The surface that the nanobody covered in this run took in one face of a helix, the strands beside it and several adjoining loops, mixing hydrophobic side chains with charged and polar ones. It belonged to a DUF1330 domain-containing protein from Reichenbachiella sp.

Target sequence: MEKVILVVLATINPLEKEAANHYMTQANEMFKSVGAKPLYKYPLEKQFIGKLNIQMTAAIEFPNQKSFDAVFESEAYQQLIPDREKGFSFLNAYISKPAAK

Starting nanobody: QVKLQESGGGLVQPGESLTLSCAVSVRSFSLVSLGWYRQAPGKQREMVASINNFGDTTYLDSVKGRFTVSRDNTKNTVKLQMNSLKPEDTAIYYCNAEEIIEDPFEDYWGQGTQVTVSS

In silico complex, binder last:
Amino acid sequence: MEKVILVVLATINPLEKEAANHYMTQANEMFKSVGAKPLYKYPLEKQFIGKLNIQMTAAIEFPNQKSFDAVFESEAYQQLIPDREKGFSFLNAYISKPAAK
Amino acid sequence: QVKLQESGGGLVQPGESLTLSCAVSVRSFSLVSLGWYRQAPGKQREMVASINNFGDTTYLDSVKGRFTVSRDNTKNTVKLQMNSLKPEDTAIYYCNAEEIIEDPFEDYWGQGTQVTVSS
């Protein structure tokens, strides 16, 4: 049973702060409901290398692929997509695994 | 404790300019997004301008090209330069700071400063 890591890079759309807050609050409740755990959450202060301005980064650890799919394939999550789409001027999410060692 | 203090409001004629300033007292000014909101009597508060910690700006469509938001991370201030003012810009203007230190993020607000553009 291999854990799944979700890595998120995001910048909030200041015109749609309520949508962003609603998405984050509801998504975090869904993560918690399947035993997912935050590994880190950081606001980003300044760009050191690169050109992409990202306001925050987070990583969430899911117990297994089944728990991950149970959230992201759910009707409840699908209903949040409109808020995700308008609440963030940038959002990328990446699927990864725990590092060896 | 977080404190935001606006200044620079007043009464002006149409076409004139004003500069609003906000002194921001927060733990980590470089980590916050800053903004200016306004509220006219009987209307909902609306975002006028926003500037994030990287300097990316967003403006209400009706003020684009007339208003400019800027931040000074050494003086912990955010400013709104308002040019070509119109009677429709009359409102109380509020400074806002947004911290992402808990889930969800927290907003902080100043007391507001009145801008009146005579008709």

Residues are numbered sequentially along each chain, not by an antibody scheme. All structures were computer models, and all effects on binding were predicted from them rather than measured. Each round tested one mutation in the binder against the running best.

Round 1 tried N53Q in CDR2. The starting nanobody could not be placed reliably on the target, so the asparagine had no known partners. N53Q was predicted to be beneficial for binding, and the variant became the running best. The glutamine hydrogen-bonded to the backbone of the target's L44. Its side chain is a methylene longer than asparagine's, which may have brought the amide within reach and helped fix the binder's position.

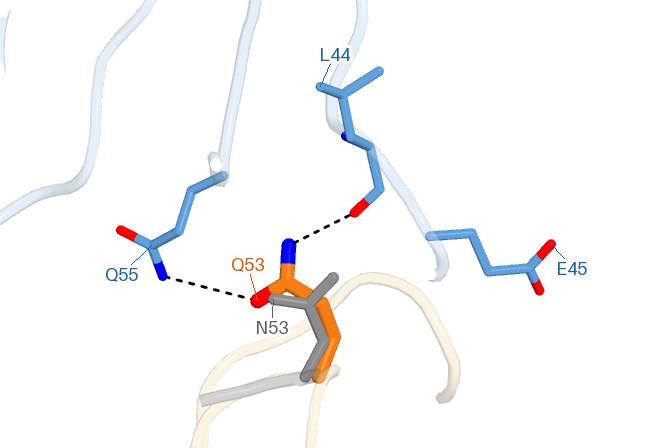
N53Q is shown with the target's L44, E45 and Q55, with the old side chain in gray, the new one in orange and target residues in blue. Only one of the repeated predictions is pictured each time, with dashes for its possible hydrogen bonds; the discussion ignores those that don't recur across predictions.

Round 2 tested S30K in CDR1, where the serine lay against the target's E45 and hydrogen-bonded to it. The mutation was computed to be neutral for binding and was not kept. The lysine still rested on E45, but the hydrogen bond was gone and no salt bridge replaced it. Placing opposite charges side by side evidently did not guarantee a gain.

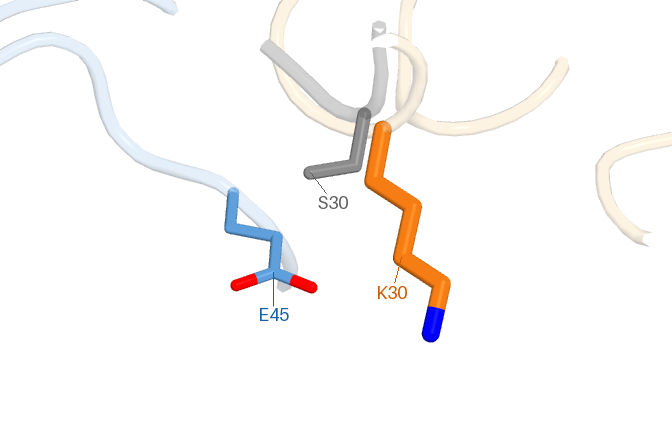
S30K is shown beside the target's E45.

Round 3 introduced N96L in CDR3, replacing an asparagine that hydrogen-bonded to the target's K17. The mutation was expected to lower affinity sharply and was discarded. The variant no longer settled into a dependable position on the target. Leucine is close to asparagine in size but cannot accept a hydrogen bond, so losing a polar partner for the lysine was a plausible cause.

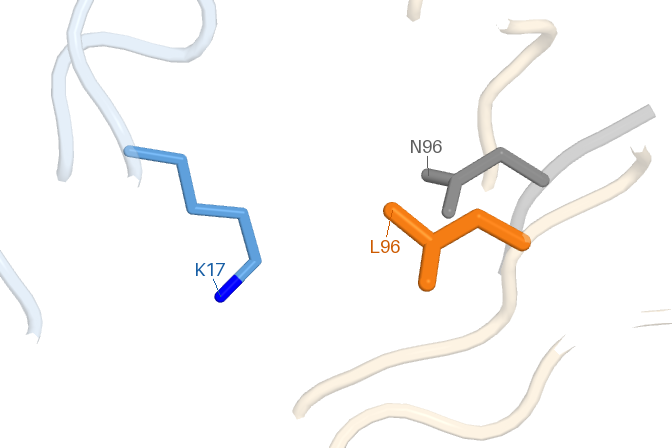
N96L is shown with the target's K17.

Round 4 tried D107E in CDR3, where the aspartate formed a salt bridge with the same target lysine, K17. The model suggested that D107E had little effect on recognition, and the aspartate stayed. The longer glutamate only grazed K17. Since the salt bridge could go at no evident cost, it was probably not a main support of the interface.

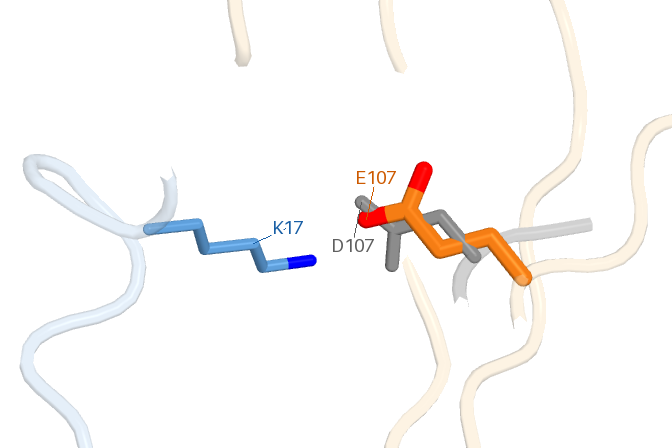
D107E is shown with the target's K17.

Round 5 tested P104I in CDR3. The proline sat against the target's N21 and M24, and its backbone hydrogen-bonded to the target's K41. In the model, P104I left the strength of the interface about the same, so it was not adopted. The isoleucine merely brushed N21 and T25 of the target. However, the binder's E98 and D103 gained salt bridges to K17 and K41 respectively, and its F105 traded contact with K17 for a backbone hydrogen bond to N21. The gains and losses seemed to cancel.

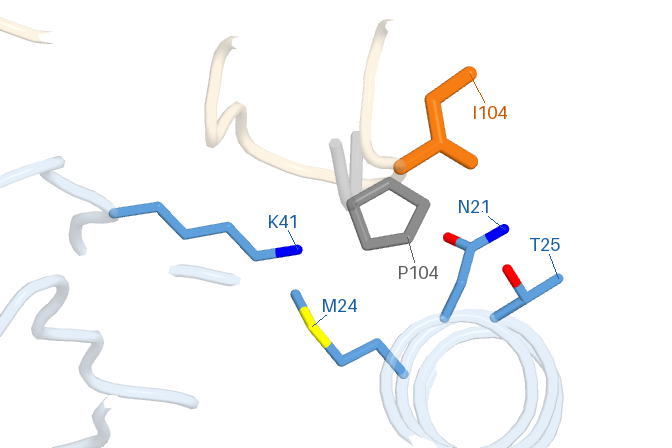
P104I is shown among the target's N21, M24, T25 and K41.

Round 6 applied S50G to a CDR2 serine that touched the target's P14. The variant was predicted to bind neither more strongly nor more weakly, and the running best stood. Glycine made no lasting contact, and the binder's F54 lost touch with the target's E45. Framework residue M47 of the binder now met P14, perhaps making up for the missing side chain.

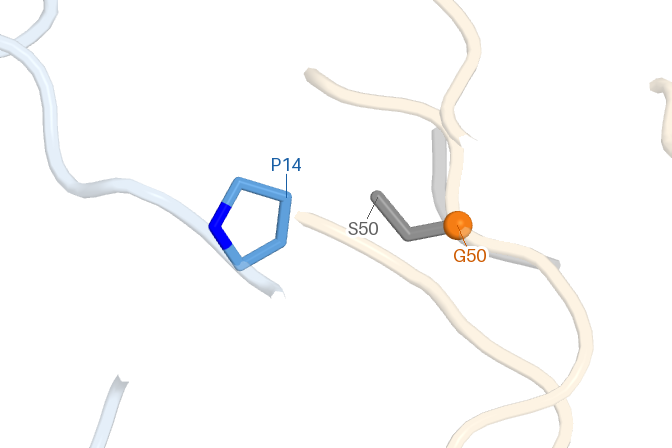
S50G is shown next to the target's P14.

Round 7 tried E98F in CDR3, where the glutamate made only glancing contact with the target's I12 and K17. Relative to the running best, E98F was predicted to be highly beneficial for binding, and it was carried forward with N53Q.

The phenylalanine lay against both I12 and K17. Lysine has a long hydrocarbon stem beneath its charged tip, so together with the isoleucine it probably offered a surface better suited to a ring than to a carboxylate. Elsewhere, the binder's M47 and I100 gained contact with the target's P14 and P43 respectively, and the backbone of its F105 hydrogen-bonded to N21. Although the binder's P104 left the target's M24, the interface as a whole appeared to fit more snugly.

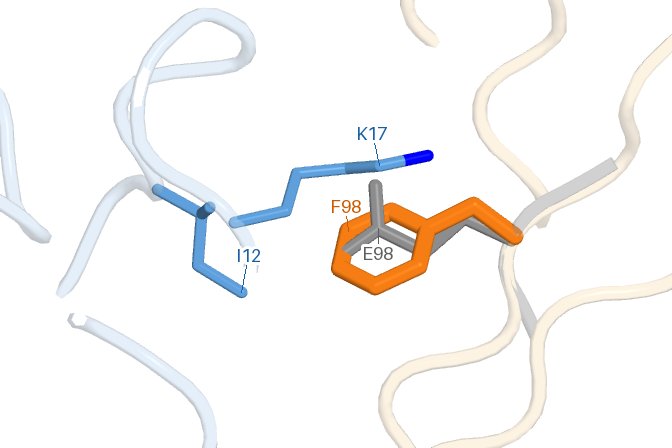
E98F is shown with the target's I12 and K17.

Round 8 tested V32I in CDR1, at a valine with no consistent target contact. V32I came out neutral for predicted binding and was set aside. The isoleucine did not engage the target either, so its extra carbon presumably had nothing to cover.

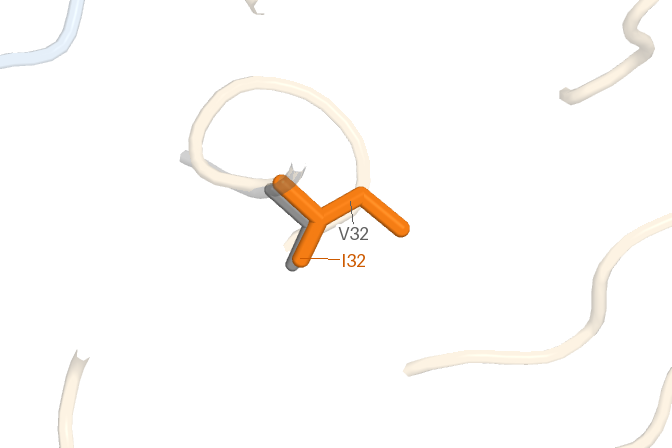
V32I is shown alone, with no target residue close enough to be drawn.

Round 9 introduced F105I in CDR3. The ring nestled among the target's I12, A20, N21 and M24, while the backbone hydrogen-bonded to N21. The mutation was expected to leave affinity roughly intact, and phenylalanine was retained. Isoleucine preserved all these contacts except the one with A20, and the binder's I101 picked up the target's K41 and Y42. This patch seemed to accept a hydrophobic side chain whether or not it was aromatic.

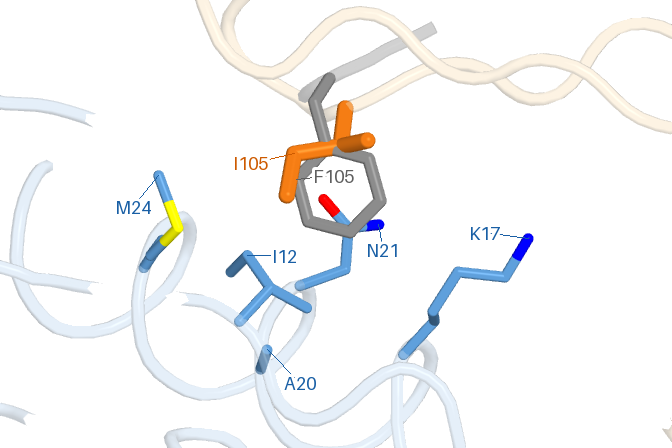
F105I is shown with the target's I12, K17, A20, N21 and M24.

Round 10 tried F54G in CDR2, removing a ring that spread across the target's L44, E45, K46, N53, I54 and Q55. The model suggested that F54G hardly affected recognition, and it was not kept. The glycine backbone hydrogen-bonded to the target's N53, while the binder's Q53 moved against the target's Q55 and bonded to its backbone. These new interactions may have offset the loss, or the ring may have contributed less than its broad footprint implied.

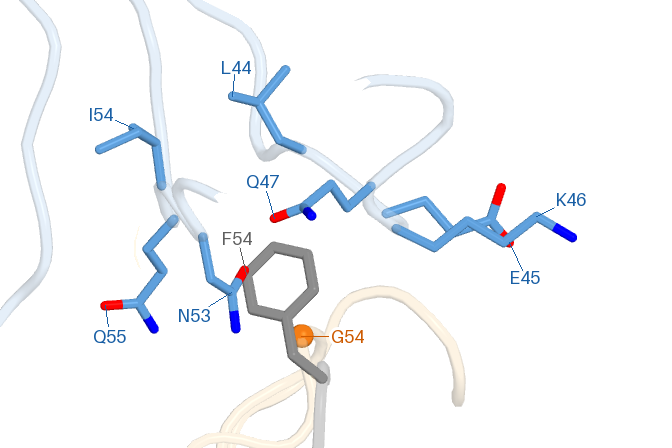
F54G is shown with the target's L44 to Q47 and N53 to Q55.

Round 11 tested D107Q, at the CDR3 aspartate paired with the target's K17. The modelled interface stayed about as strong, so the running best was unchanged. Glutamine offered K17 a hydrogen bond in place of the salt bridge, suggesting that a negative charge was not required here.

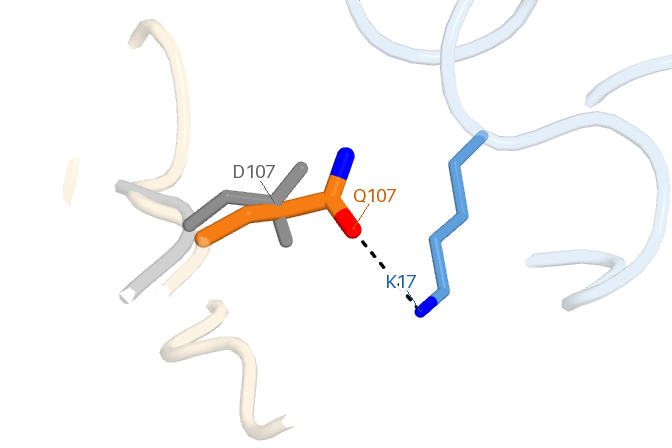
D107Q is shown beside the target's K17.

Round 12 applied L31N to a CDR1 leucine that rested on the target's P43 and E45. The variant was predicted to be the weaker binder and was dropped. Asparagine kept only the P43 contact. The binder's I100 also lost P43, although its I101 gained the target's K41 and Y42. A polar amide was probably a poorer cover than leucine for the proline ring and the glutamate's stem.

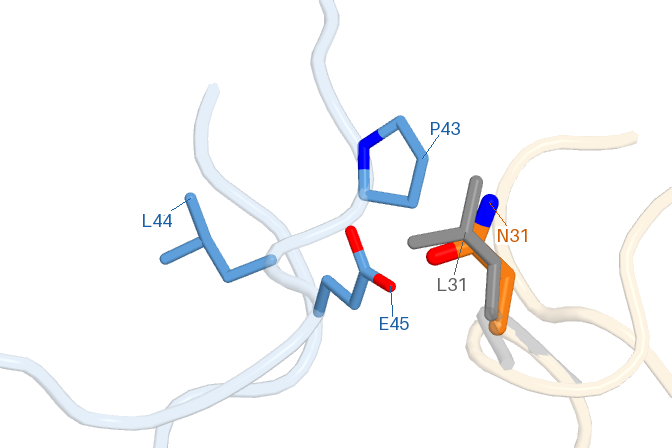
L31N is shown with the target's P43, L44 and E45.

Round 13 tried F54L, at the CDR2 phenylalanine that spanned the target's L44 to K46 and N53 to Q55. The mutation was predicted to benefit binding, and it joined N53Q + E98F in the running best.

Leucine touched a smaller area, just the target's K46, N53 and I54. Meanwhile the binder's Q53 gained a hydrogen bond to the backbone of the target's Q55, and its F105 reached the target's M56. Glycine had allowed that same hydrogen bond without an overall gain. One reading was that the ring crowded the neighboring glutamine, and that leucine made room while keeping hydrophobic contact that glycine could not supply.

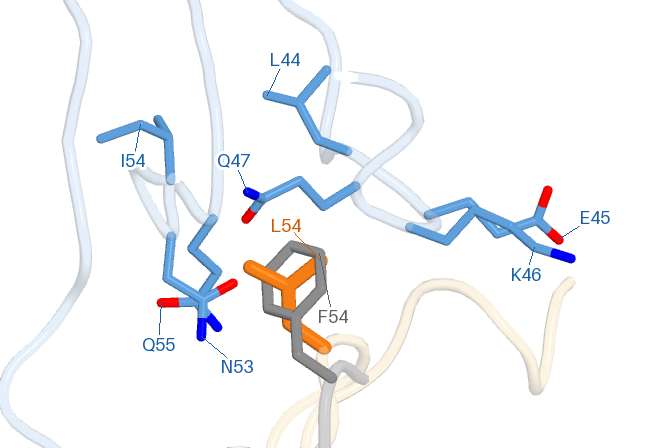
F54L is shown with the target's L44 to Q47 and N53 to Q55.

Round 14 tested D107R, reversing the charge of the CDR3 residue that bridged to the target's K17. D107R was computed to be strongly unfavorable for binding and was rejected. The arginine paired with the target's E18 instead, and the binder's F105 lost the target's M56. Because glutamate and glutamine had both been tolerated, the likely problem was a bulky positive group near K17, which the new salt bridge did not redeem.

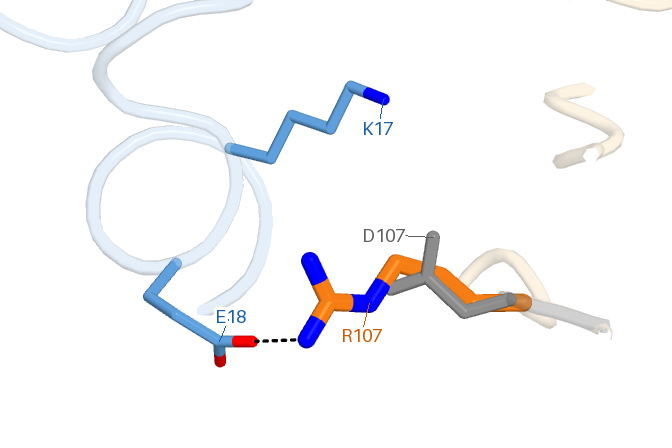
D107R is shown with the target's K17 and E18.

Round 15 introduced S50K at the CDR2 serine adjoining the target's P14. The mutation was expected to lower affinity greatly, and the serine stayed. Lysine still touched P14 but brought its positive charge close to the target's K17. The binder's N96 lost its hydrogen bond to K17, and its M47 came away from the target's P14 and L15, though its D103 gained a salt bridge to K41. With glycine tolerated here, repulsion and crowding were likelier causes than the loss of serine itself.

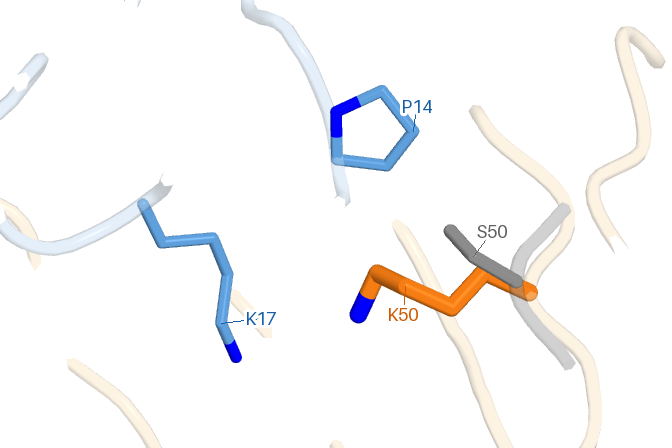
S50K is shown with the target's P14 and K17.

Round 16 tried T58W in CDR2, where the threonine lay against the target's P14 and L15. The model suggested that T58W hindered recognition, so it was not carried forward. Tryptophan held on to L15 but lost P14. The indole may have been too large to sit against both, so a bigger hydrophobic group brought no extra contact.

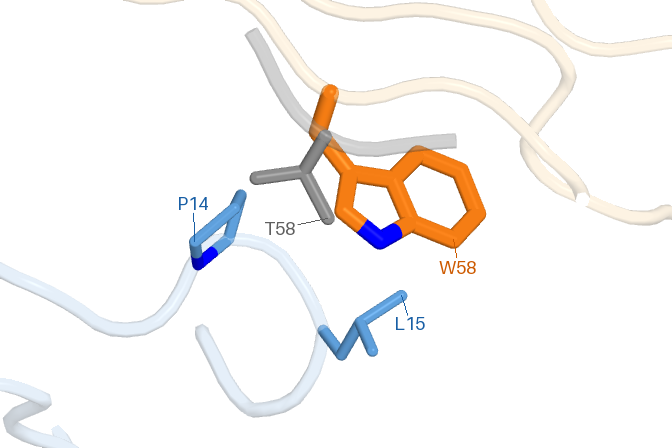
T58W is shown beside the target's P14 and L15.

Round 17 tested N96Y, at the CDR3 asparagine that hydrogen-bonded to the target's K17. In the model, N96Y weakened the interface, and asparagine was retained. Tyrosine only skimmed K17, and the binder's F105 lost contact with the target's M56. Neither leucine nor tyrosine had reproduced the hydrogen bond, which suggested that this position needed a compact, well-placed acceptor.

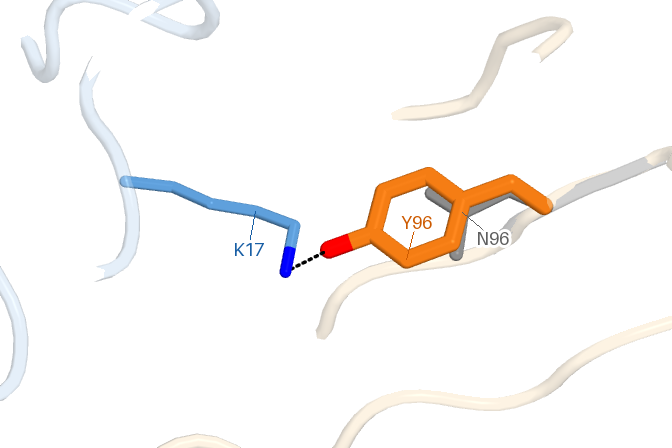
N96Y is shown with the target's K17.

Round 18 applied D103Y to a CDR3 aspartate that hydrogen-bonded to the target's T25 and N28. The variant was predicted to bind about as well as the running best and did not replace it. Tyrosine lay against the target's M24, N28 and K41, while the binder's T58 lost the target's L15. Exchanging hydrogen bonds for packing appeared to be an even trade.

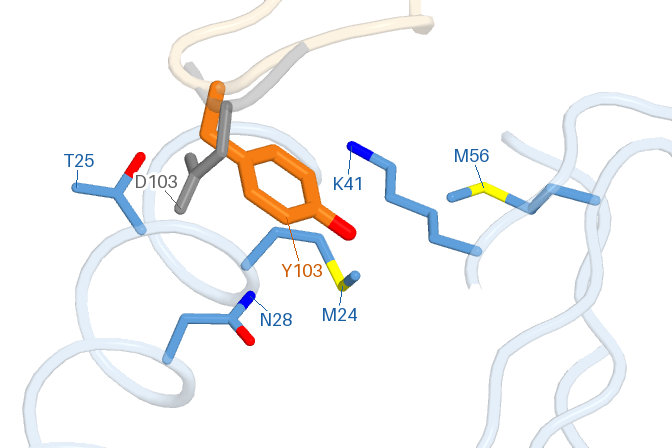
D103Y is shown with the target's M24, T25, N28, K41 and M56.

The best design overall was N53Q + E98F + F54L. It was predicted to bind far better than the starting nanobody, although its modelled interface carried only moderate confidence.

Final nanobody: QVKLQESGGGLVQPGESLTLSCAVSVRSFSLVSLGWYRQAPGKQREMVASINQLGDTTYLDSVKGRFTVSRDNTKNTVKLQMNSLKPEDTAIYYCNAFEIIEDPFEDYWGQGTQVTVSS

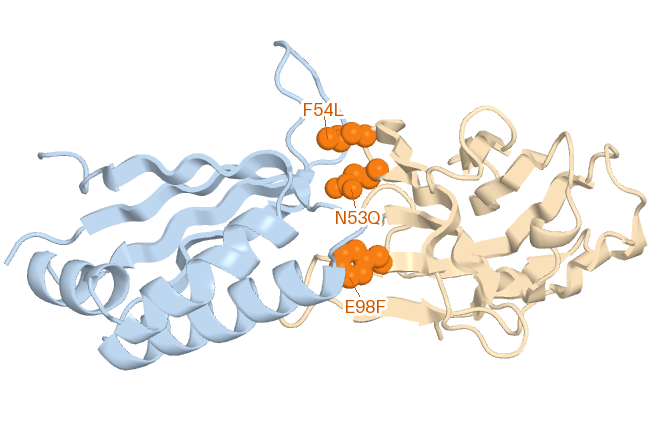
The final complex is shown with the target in pale blue, the binder in pale orange and the side chains that differ from the start as orange spheres.

For this target, the predictions favored a hydrophobic CDR3 surface around the target's I12, with polar partners nearby. The binder's F98 covered I12 and K17, its I100 reached from I12 to the target's P43 and M56, and its F105 met the helix, where isoleucine also served. The target's K17 was the most sensitive spot. It took hydrogen bonds from the binder's N96 and framework Y37, and the predictions favored keeping asparagine at binder position 96 and an acid or neutral amide at 107.

Along the target's loops, the predictions favored glutamine at binder position 53 for backbone hydrogen bonds, a medium-sized hydrophobic side chain at 54, leucine at 31 and small residues at 50 and 58. Binder positions 30, 32, 103 and 104 tolerated the substitutions tried. The changes to avoid were a positive charge near the target's K17, as at binder positions 50 and 107, the loss of the hydrogen bond at 96, a polar replacement at 31 and a bulky ring at 58.